Scientist: An isoleucine stands near the start of a target helix, just past a proline, in the middle of this site. The target is a Bacteroidales protein containing a bacterial bifunctional deaminase-reductase C-terminal domain, and the design is a 77-residue helical minibinder.

Target: MKIQVIAILSADGYLLPADTLQGRRLSPHKYSPDAFRERTDLPLYRDSPLISLLAERRDSSDTTYTVDASSETSDFIRGLLLYDLVDEWVVYELKEEQKSGIAFSGLFCPDGWDIHGEHLLSPDTVCRIYRRKGL

Starting binder: SEEIEEEKRILLRLEREFEEKMGSEKNDEAYKIVLELFKEFFKRFDSGNYDEEILEKREVFPKDFKKFMAQKEAEQQ

Backbone model:
């Protein structure tokens, strides 16, 4: 079992809506939003019990779950982090500033994560991939 | 103090509810996880050891436990 958190950020580090990149022209890449959405991933809903996810991890499931970082999922993602259930962050950074909202720094502390990939998808969009240190 | 004792009483109540409703499912991975969490919470509860991660887990656990028990009850209908 693998859980990926997907975040779209303004240039000043605030969360943007999960559909922000829809319709944008981006370079083809395995981590582009279109390629990523074509996978047979199961969406992870914020009402899923963490206990059930911990049990599924022990059952050697091959399932990959995704959860979009937003104001509605932030508490759930904090619970995932508390129980070491997040395996990977897929972070899209745009040039646009938002100046307010939910700061990504409230969910993500770089000290616990290594950058595993950095991909320029367009002149104004970068995708960064983070995984736990030592993985 | 009184806050620590109240927190302990809440966890003891949840543990009794769990054993009453789930005590026959000892081979289930979710059952084993819930037992390990209770053991962790009680073991460190009275240690006098300040562990921020365990304190946060104890605060989150009662709500998640209720979600889990509700899901299990729905599966039996």

Colleague: That is the target's Ile51. Every structure and every gain or loss of binding here comes from computation, with no measurement to confirm it. Swaps are always on the binder, and the residues they touch are the target's. Each round is compared with the template, the best design so far.

Scientist: The first round takes alanine 30 to phenylalanine and aspartate 64 to glutamate. Ala30 grazes Ile51 and Ala55; Asp64 rests against Pro49 and Leu50 and hydrogen-bonds to the backbone of Leu50 and Ile51. Do these improve binding, or are they a liability?

Colleague: A severe liability, by prediction. No reliable complex emerges. Aspartate suits the exposed backbone amides at the start of a helix, so glutamate may overreach, or the new ring may crowd the interface.

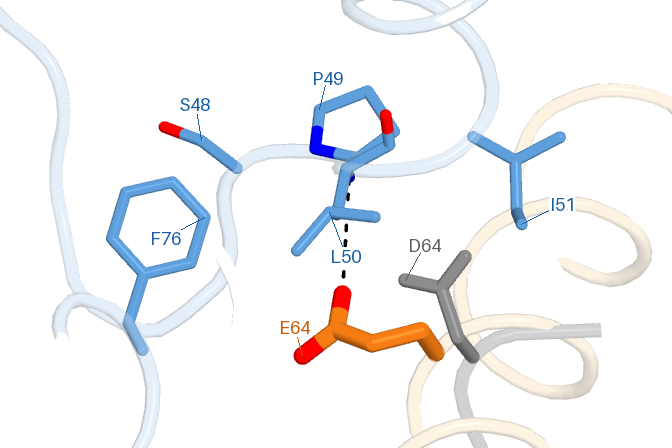
Aspartate 64 to glutamate near the target's Pro49, Leu50 and Ile51, with the old side chain gray, the new one orange and target residues blue. The close-ups each come from a single predicted structure, whose polar contacts are dashed; the text goes by what most predictions agree on, which may be fewer bonds.

Scientist: Lys57 lies against Leu82 and Tyr83, and Phe68 against Pro49 and Ile51. Evaluate lysine 57 to phenylalanine with phenylalanine 68 to leucine: better binder, worse or equivalent?

Colleague: A far worse predicted binder, with no trustworthy placement. A rigid ring may fit poorly where lysine's flexible chain lay, and leucine offers proline no flat face.

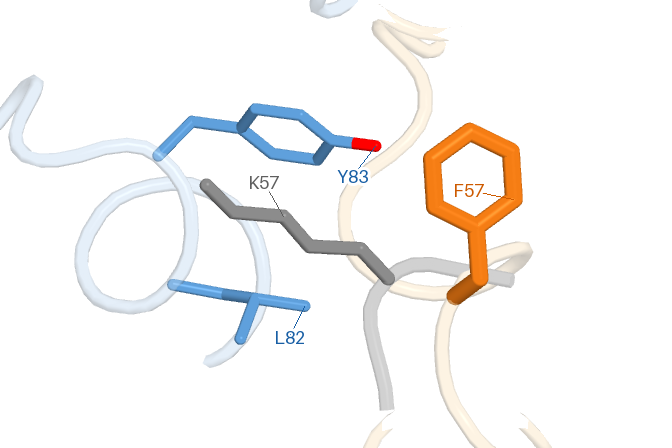
Lysine 57 to phenylalanine beside the target's Leu82 and Tyr83, overlaid on the earlier pose.

Scientist: Ile33 touches Leu54, Ala55 and Arg58. Is isoleucine 33 to valine deleterious, together with aspartate 64 to tyrosine at those backbone hydrogen bonds?

Colleague: Yes, strongly so in the prediction, and the docking is uncertain. Valine only trims a carbon, so I suspect the bulky tyrosine, though the pair can't show that.

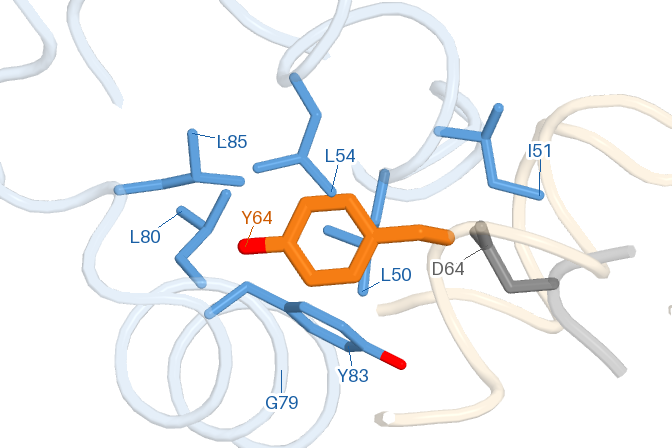
Aspartate 64 to tyrosine near the target's Leu50, Ile51 and Tyr83, overlaid on the earlier pose.

Scientist: Isoleucine 33 to valine again, now with phenylalanine 65 to valine. Phe65 only brushes Ile51. Does this variant bind less well than the template?

Colleague: No, it is predicted to bind better, and it becomes the template. Val33 keeps all three contacts, while Val65 and Asp64 now pack against Ile51. Binder Glu53 no longer sits near the like-charged target Asp84, though binder Gln71 loses a hydrogen bond to Ser52. Smaller side chains may let the helices settle around Ile51, but neither swap earns the credit alone.

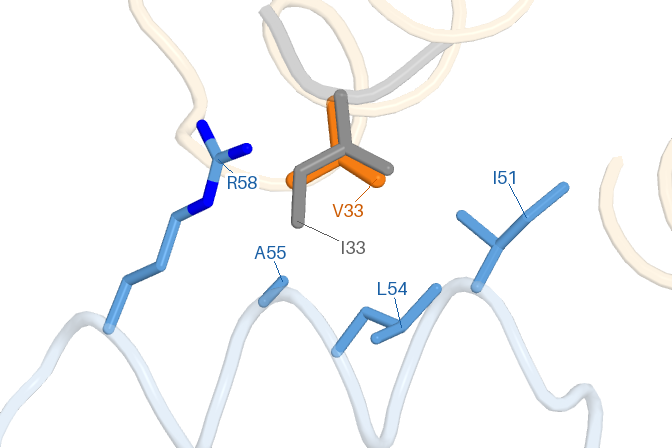
Isoleucine 33 to valine among the target's Ile51, Leu54, Ala55 and Arg58.

Scientist: Next, aspartate 64 to tyrosine and lysine 67 to asparagine. Asp64 still holds the backbone, and Lys67 lies along Asp47 and Pro49. Is that an improvement?

Colleague: No, a large predicted regression. Tyr64 touches Leu50, Ile51 and Tyr83 but makes neither hydrogen bond, and Asn67 finds no lasting contact. The binder's Val60, Val65 and Phe68 lose packing too. Apparently a ring's extra surface can't make up for all that.

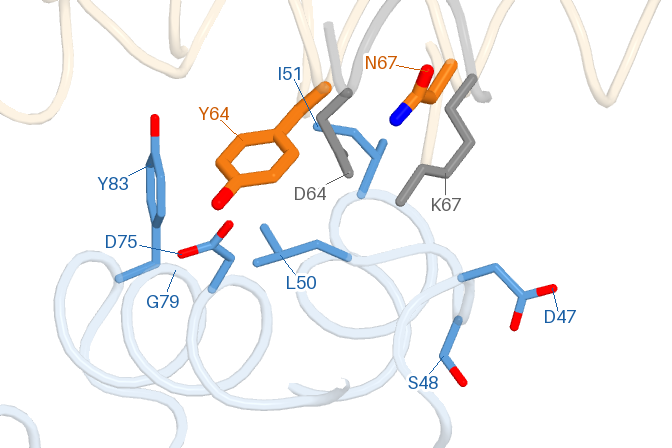
Aspartate 64 to tyrosine and lysine 67 to asparagine near the target's Asp47, Leu50, Ile51 and Tyr83.

Scientist: Val33 sits against Leu54, Ala55 and Arg58, and Lys57 against Leu82 and Tyr83. Do valine 33 to glycine and lysine 57 to tyrosine help or hurt?

Colleague: They hurt predicted binding badly, leaving no dependable pose. Glycine removes the packing side chain and tends to loosen helices, and a ring at 57 is again suspect.

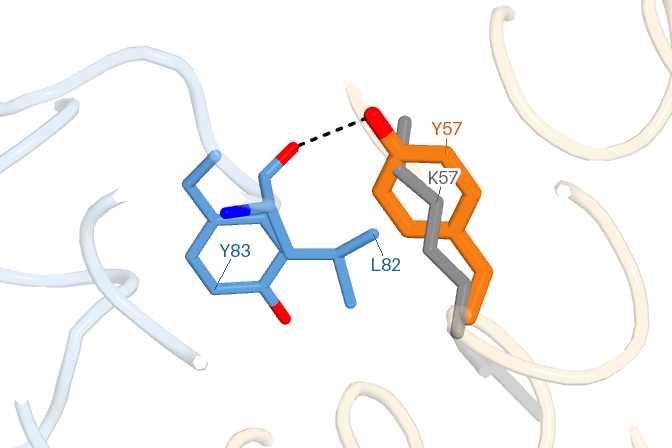
Lysine 57 to tyrosine beside the target's Leu82 and Tyr83.

Scientist: Evaluate aspartate 64 to alanine with lysine 67 to isoleucine, at the backbone bonds and the Asp47 and Pro49 contacts. Better, worse or equivalent?

Colleague: Much worse, as modelled. Ala64 keeps only Ile51, Ile67 merely skims Asp47, Ser48 and Pro49, and the binder's Glu29, Val65 and Phe68 each lose a contact. This polar edge probably needs more than hydrophobic side chains.

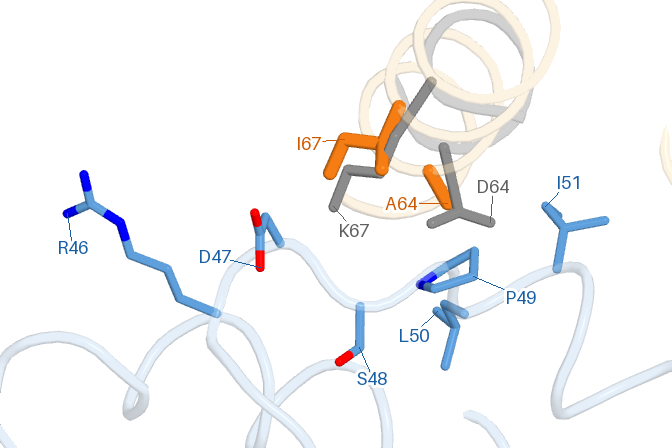
Aspartate 64 to alanine and lysine 67 to isoleucine along the target's Arg46 to Ile51.

Scientist: Both Lys67 and Phe68 touch Pro49, with Asp47 and Ile51 on either side. Is lysine 67 to tyrosine with phenylalanine 68 to tryptophan deleterious?

Colleague: Yes, it is predicted to be very damaging, and no convincing arrangement appears. Two bulkier residues may overcrowd the proline, and the positive charge near Asp47 is gone.

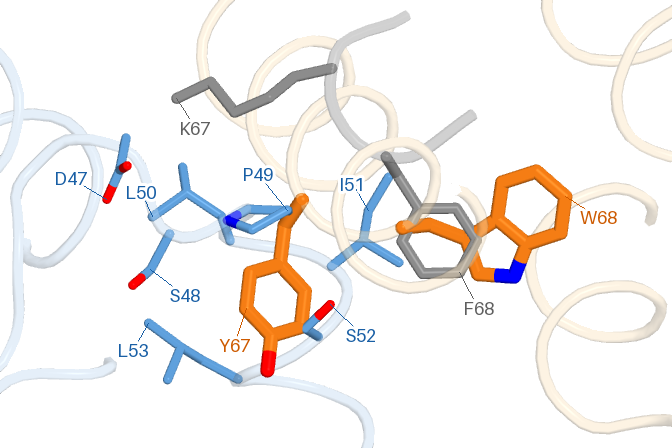
Lysine 67 to tyrosine and phenylalanine 68 to tryptophan near the target's Asp47, Pro49 and Ile51, overlaid on the earlier pose.

Scientist: Now aspartate 64 to alanine, at the backbone bonds, with glutamine 71 to histidine. Gln71 rests on Pro49. Does this bind less well?

Colleague: Yes, far less well in the prediction, with its position unresolved. Alanine can't accept those hydrogen bonds, which is the likelier cause; histidine's part is unclear.

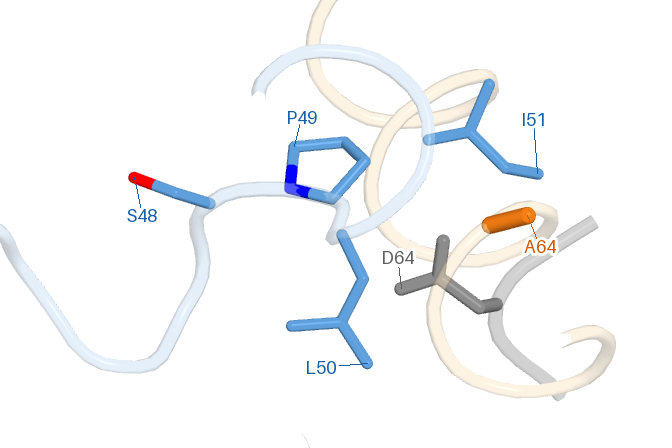
Aspartate 64 to alanine near the target's Pro49, Leu50 and Ile51, overlaid on the earlier pose.

Scientist: Neither Glu2, in the first helix, nor Gly23, in a loop, steadily touches the target. Do glutamate 2 to arginine and glycine 23 to alanine represent an improvement?

Colleague: No, a steep computed regression. Neither new residue makes a steady contact, yet the binder shifts and its Phe68 leaves Pro49. The contacts don't explain why; perhaps the loop needs glycine's flexibility.

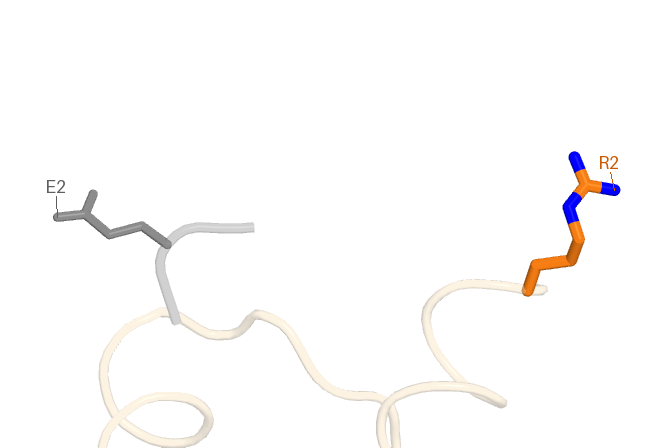
Glutamate 2 to arginine, with the old binder overlaid on the new pose and no target residue close enough to draw.

Scientist: Glu53 just reaches Leu82, and Lys67 lies on Asp47 and Pro49. Are glutamate 53 to aspartate and lysine 67 to arginine a gain or a liability?

Colleague: A major predicted liability. The pose moves, neither new residue holds a contact, the binder's Asp64 and Phe68 lose Pro49, and its Val65 loses Ile51. Both charges are preserved, so side-chain length or shape probably matters at one position or both.

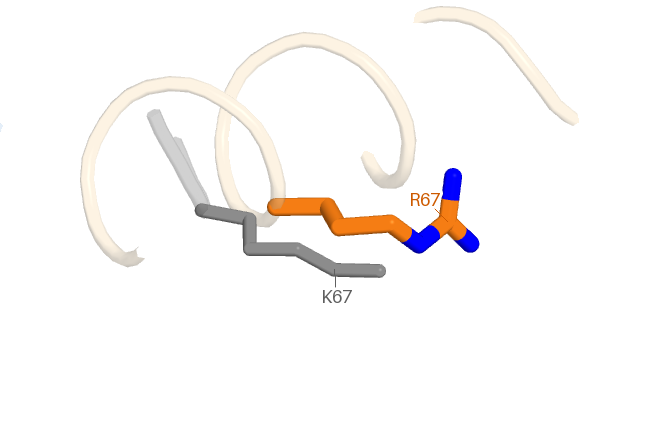
Lysine 67 to arginine, with the old binder overlaid on the new pose and no target residue within drawing range.

Scientist: Evaluate alanine 30 to leucine, where alanine grazes Ile51 and Ala55, with aspartate 64 to asparagine at the backbone bonds. Better, worse or equivalent?

Colleague: Predicted to be far worse, without a credible complex. Asparagine has aspartate's size but not its charge, which may matter at a helix's start. Equally, position 30 may lack room for leucine.

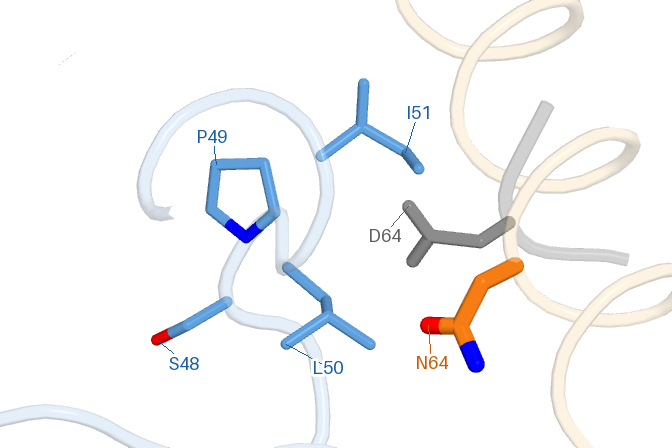
Aspartate 64 to asparagine near the target's Pro49, Leu50 and Ile51.

Scientist: Phe41 lightly touches Tyr83. Is phenylalanine 41 to leucine deleterious, alongside aspartate 64 to serine at the Leu50 and Ile51 backbone?

Colleague: Yes, expected binding drops sharply. Leu41 has no steady contact, and Ser64 touches only Ile51, without the hydrogen bonds. The binder's Val65, Lys67 and Phe68 lose packing as well, suggesting that aspartate helps hold this whole stretch in place.

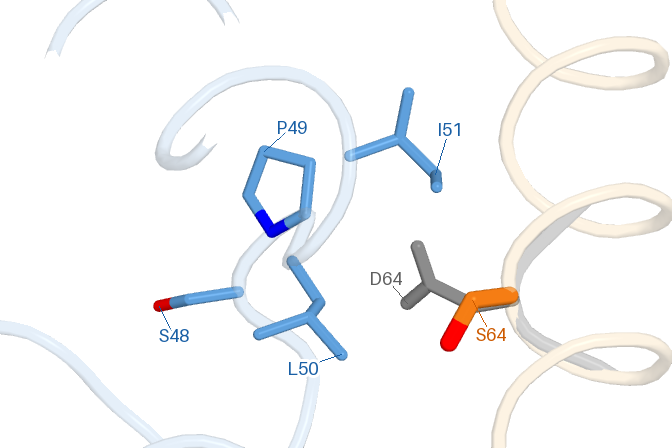
Aspartate 64 to serine near the target's Pro49, Leu50 and Ile51.

Scientist: Phenylalanine 41 to leucine returns, beside Tyr83, with phenylalanine 68 to glycine, where the ring covers Pro49 and Ile51. Does it bind less well?

Colleague: Yes, much less well by prediction, and its placement is unreliable. Glycine would leave that hydrophobic patch bare, though Leu41 could also disturb the binder's own packing.

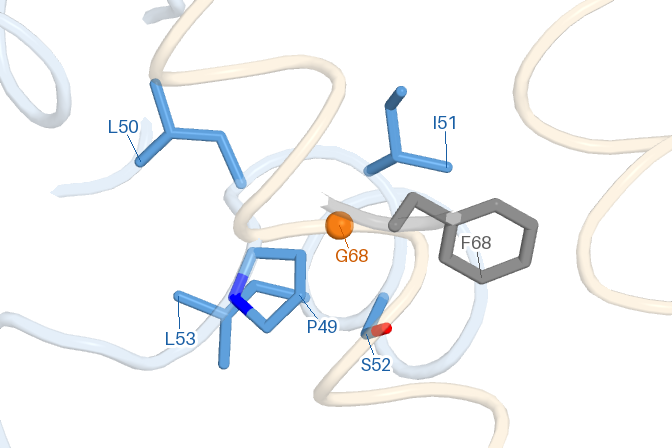
Phenylalanine 68 to glycine near the target's Pro49 and Ile51, overlaid on the earlier pose.

Scientist: Glu36 forms a salt bridge with the target's Arg58, and Lys57 lies on Leu82 and Tyr83. Is glutamate 36 to glutamine with lysine 57 to methionine an improvement?

Colleague: No, a heavy predicted setback, with no clear binding mode. Both swaps roughly keep shape but remove charge. Glutamine can't form the salt bridge, and position 57 may need its charge as well as a slender chain.

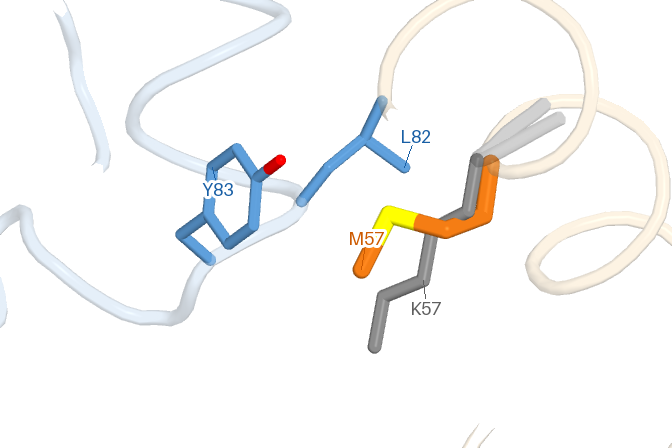
Lysine 57 to methionine beside the target's Leu82 and Tyr83.

Scientist: Leu12, in the first helix, has no steady target contact, and Gln71 touches Pro49. Do leucine 12 to glutamate and glutamine 71 to histidine improve binding, or are they a liability?

Colleague: They improve predicted binding, and this becomes the template. His71 still packs on Pro49 and Glu12 stays clear of the target, so the contacts don't explain the gain. A ring may suit the proline, or glutamate the binder's surface. It does suggest that alanine was the trouble in the earlier His71 variant.

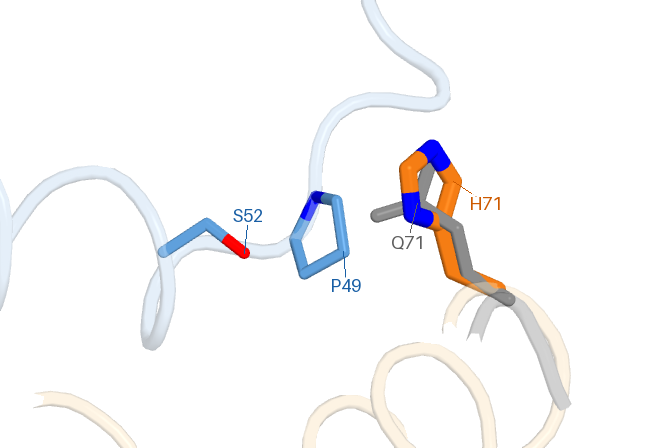
Glutamine 71 to histidine near the target's Pro49 and Ser52.

Scientist: Val34 packs against Ile51, while the binder's own Arg58 has no lasting target contact. Evaluate valine 34 to alanine with arginine 58 to valine: better, worse or equivalent?

Colleague: A much worse binder, as computed, with no well-defined pose. Alanine may leave a gap beside Ile51, and valine at 58 may weaken the binder's helix.

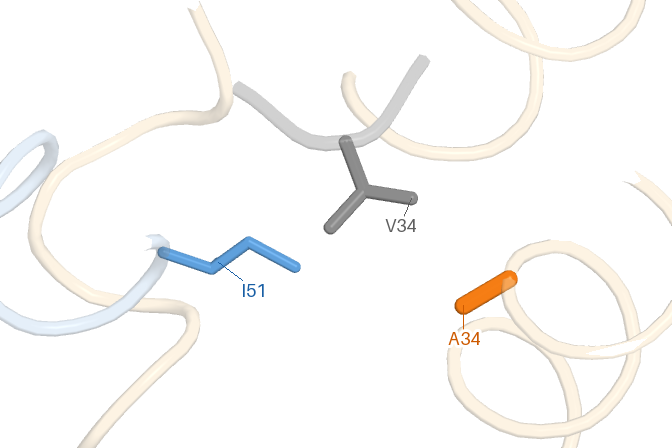
Valine 34 to alanine beside the target's Ile51, overlaid on the earlier pose.

Scientist: Which design comes out best overall?

Colleague: The one carrying isoleucine 33 to valine, phenylalanine 65 to valine, leucine 12 to glutamate and glutamine 71 to histidine. It is predicted to bind better than the start, with a confidently modelled interface.

Final binder: SEEIEEEKRILERLEREFEEKMGSEKNDEAYKVVLELFKEFFKRFDSGNYDEEILEKREVFPKDVKKFMAHKEAEQQ

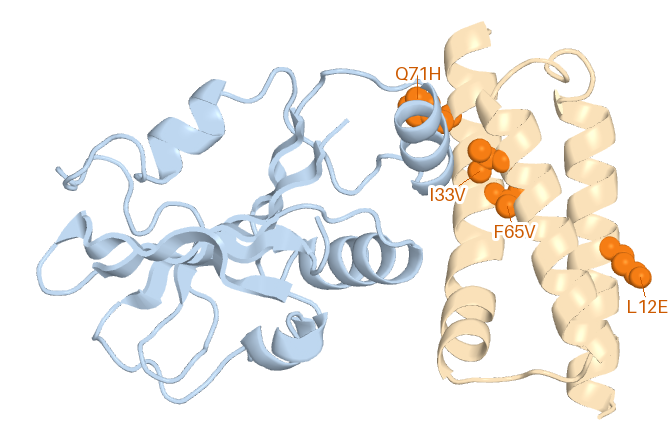
The final complex, with the target pale blue, the binder pale orange and side chains that differ from the start as orange spheres.

Scientist: So what does this target want from a binder?

Colleague: The predictions favor a close hydrophobic fit around the target's Ile51, from the binder's Val34, Val65 and Phe68, with Val33 against Leu54, Ala55 and Arg58. They favor aspartate at 64, hydrogen-bonding to the backbone of Leu50 and Ile51; every variant replacing it fares far worse. The binder's Lys67, Phe68 and His71 surround Pro49, with the lysine also reaching Asp47 and the backbone of Arg46.

On the flanks, the binder's acidic Glu29 and Glu36 form salt bridges with the target's Arg58, while its Leu37, Glu56, Lys57 and Val60 cover Leu82 and Tyr83 between them.

The predictions argue against bulk at 30, cutting back 34, glycine at 33, neutralizing 36, and replacing Lys57, Lys67 or Phe68. Even swaps away from the interface can be costly. Since the swaps all come in pairs, each warning about a single position remains an inference.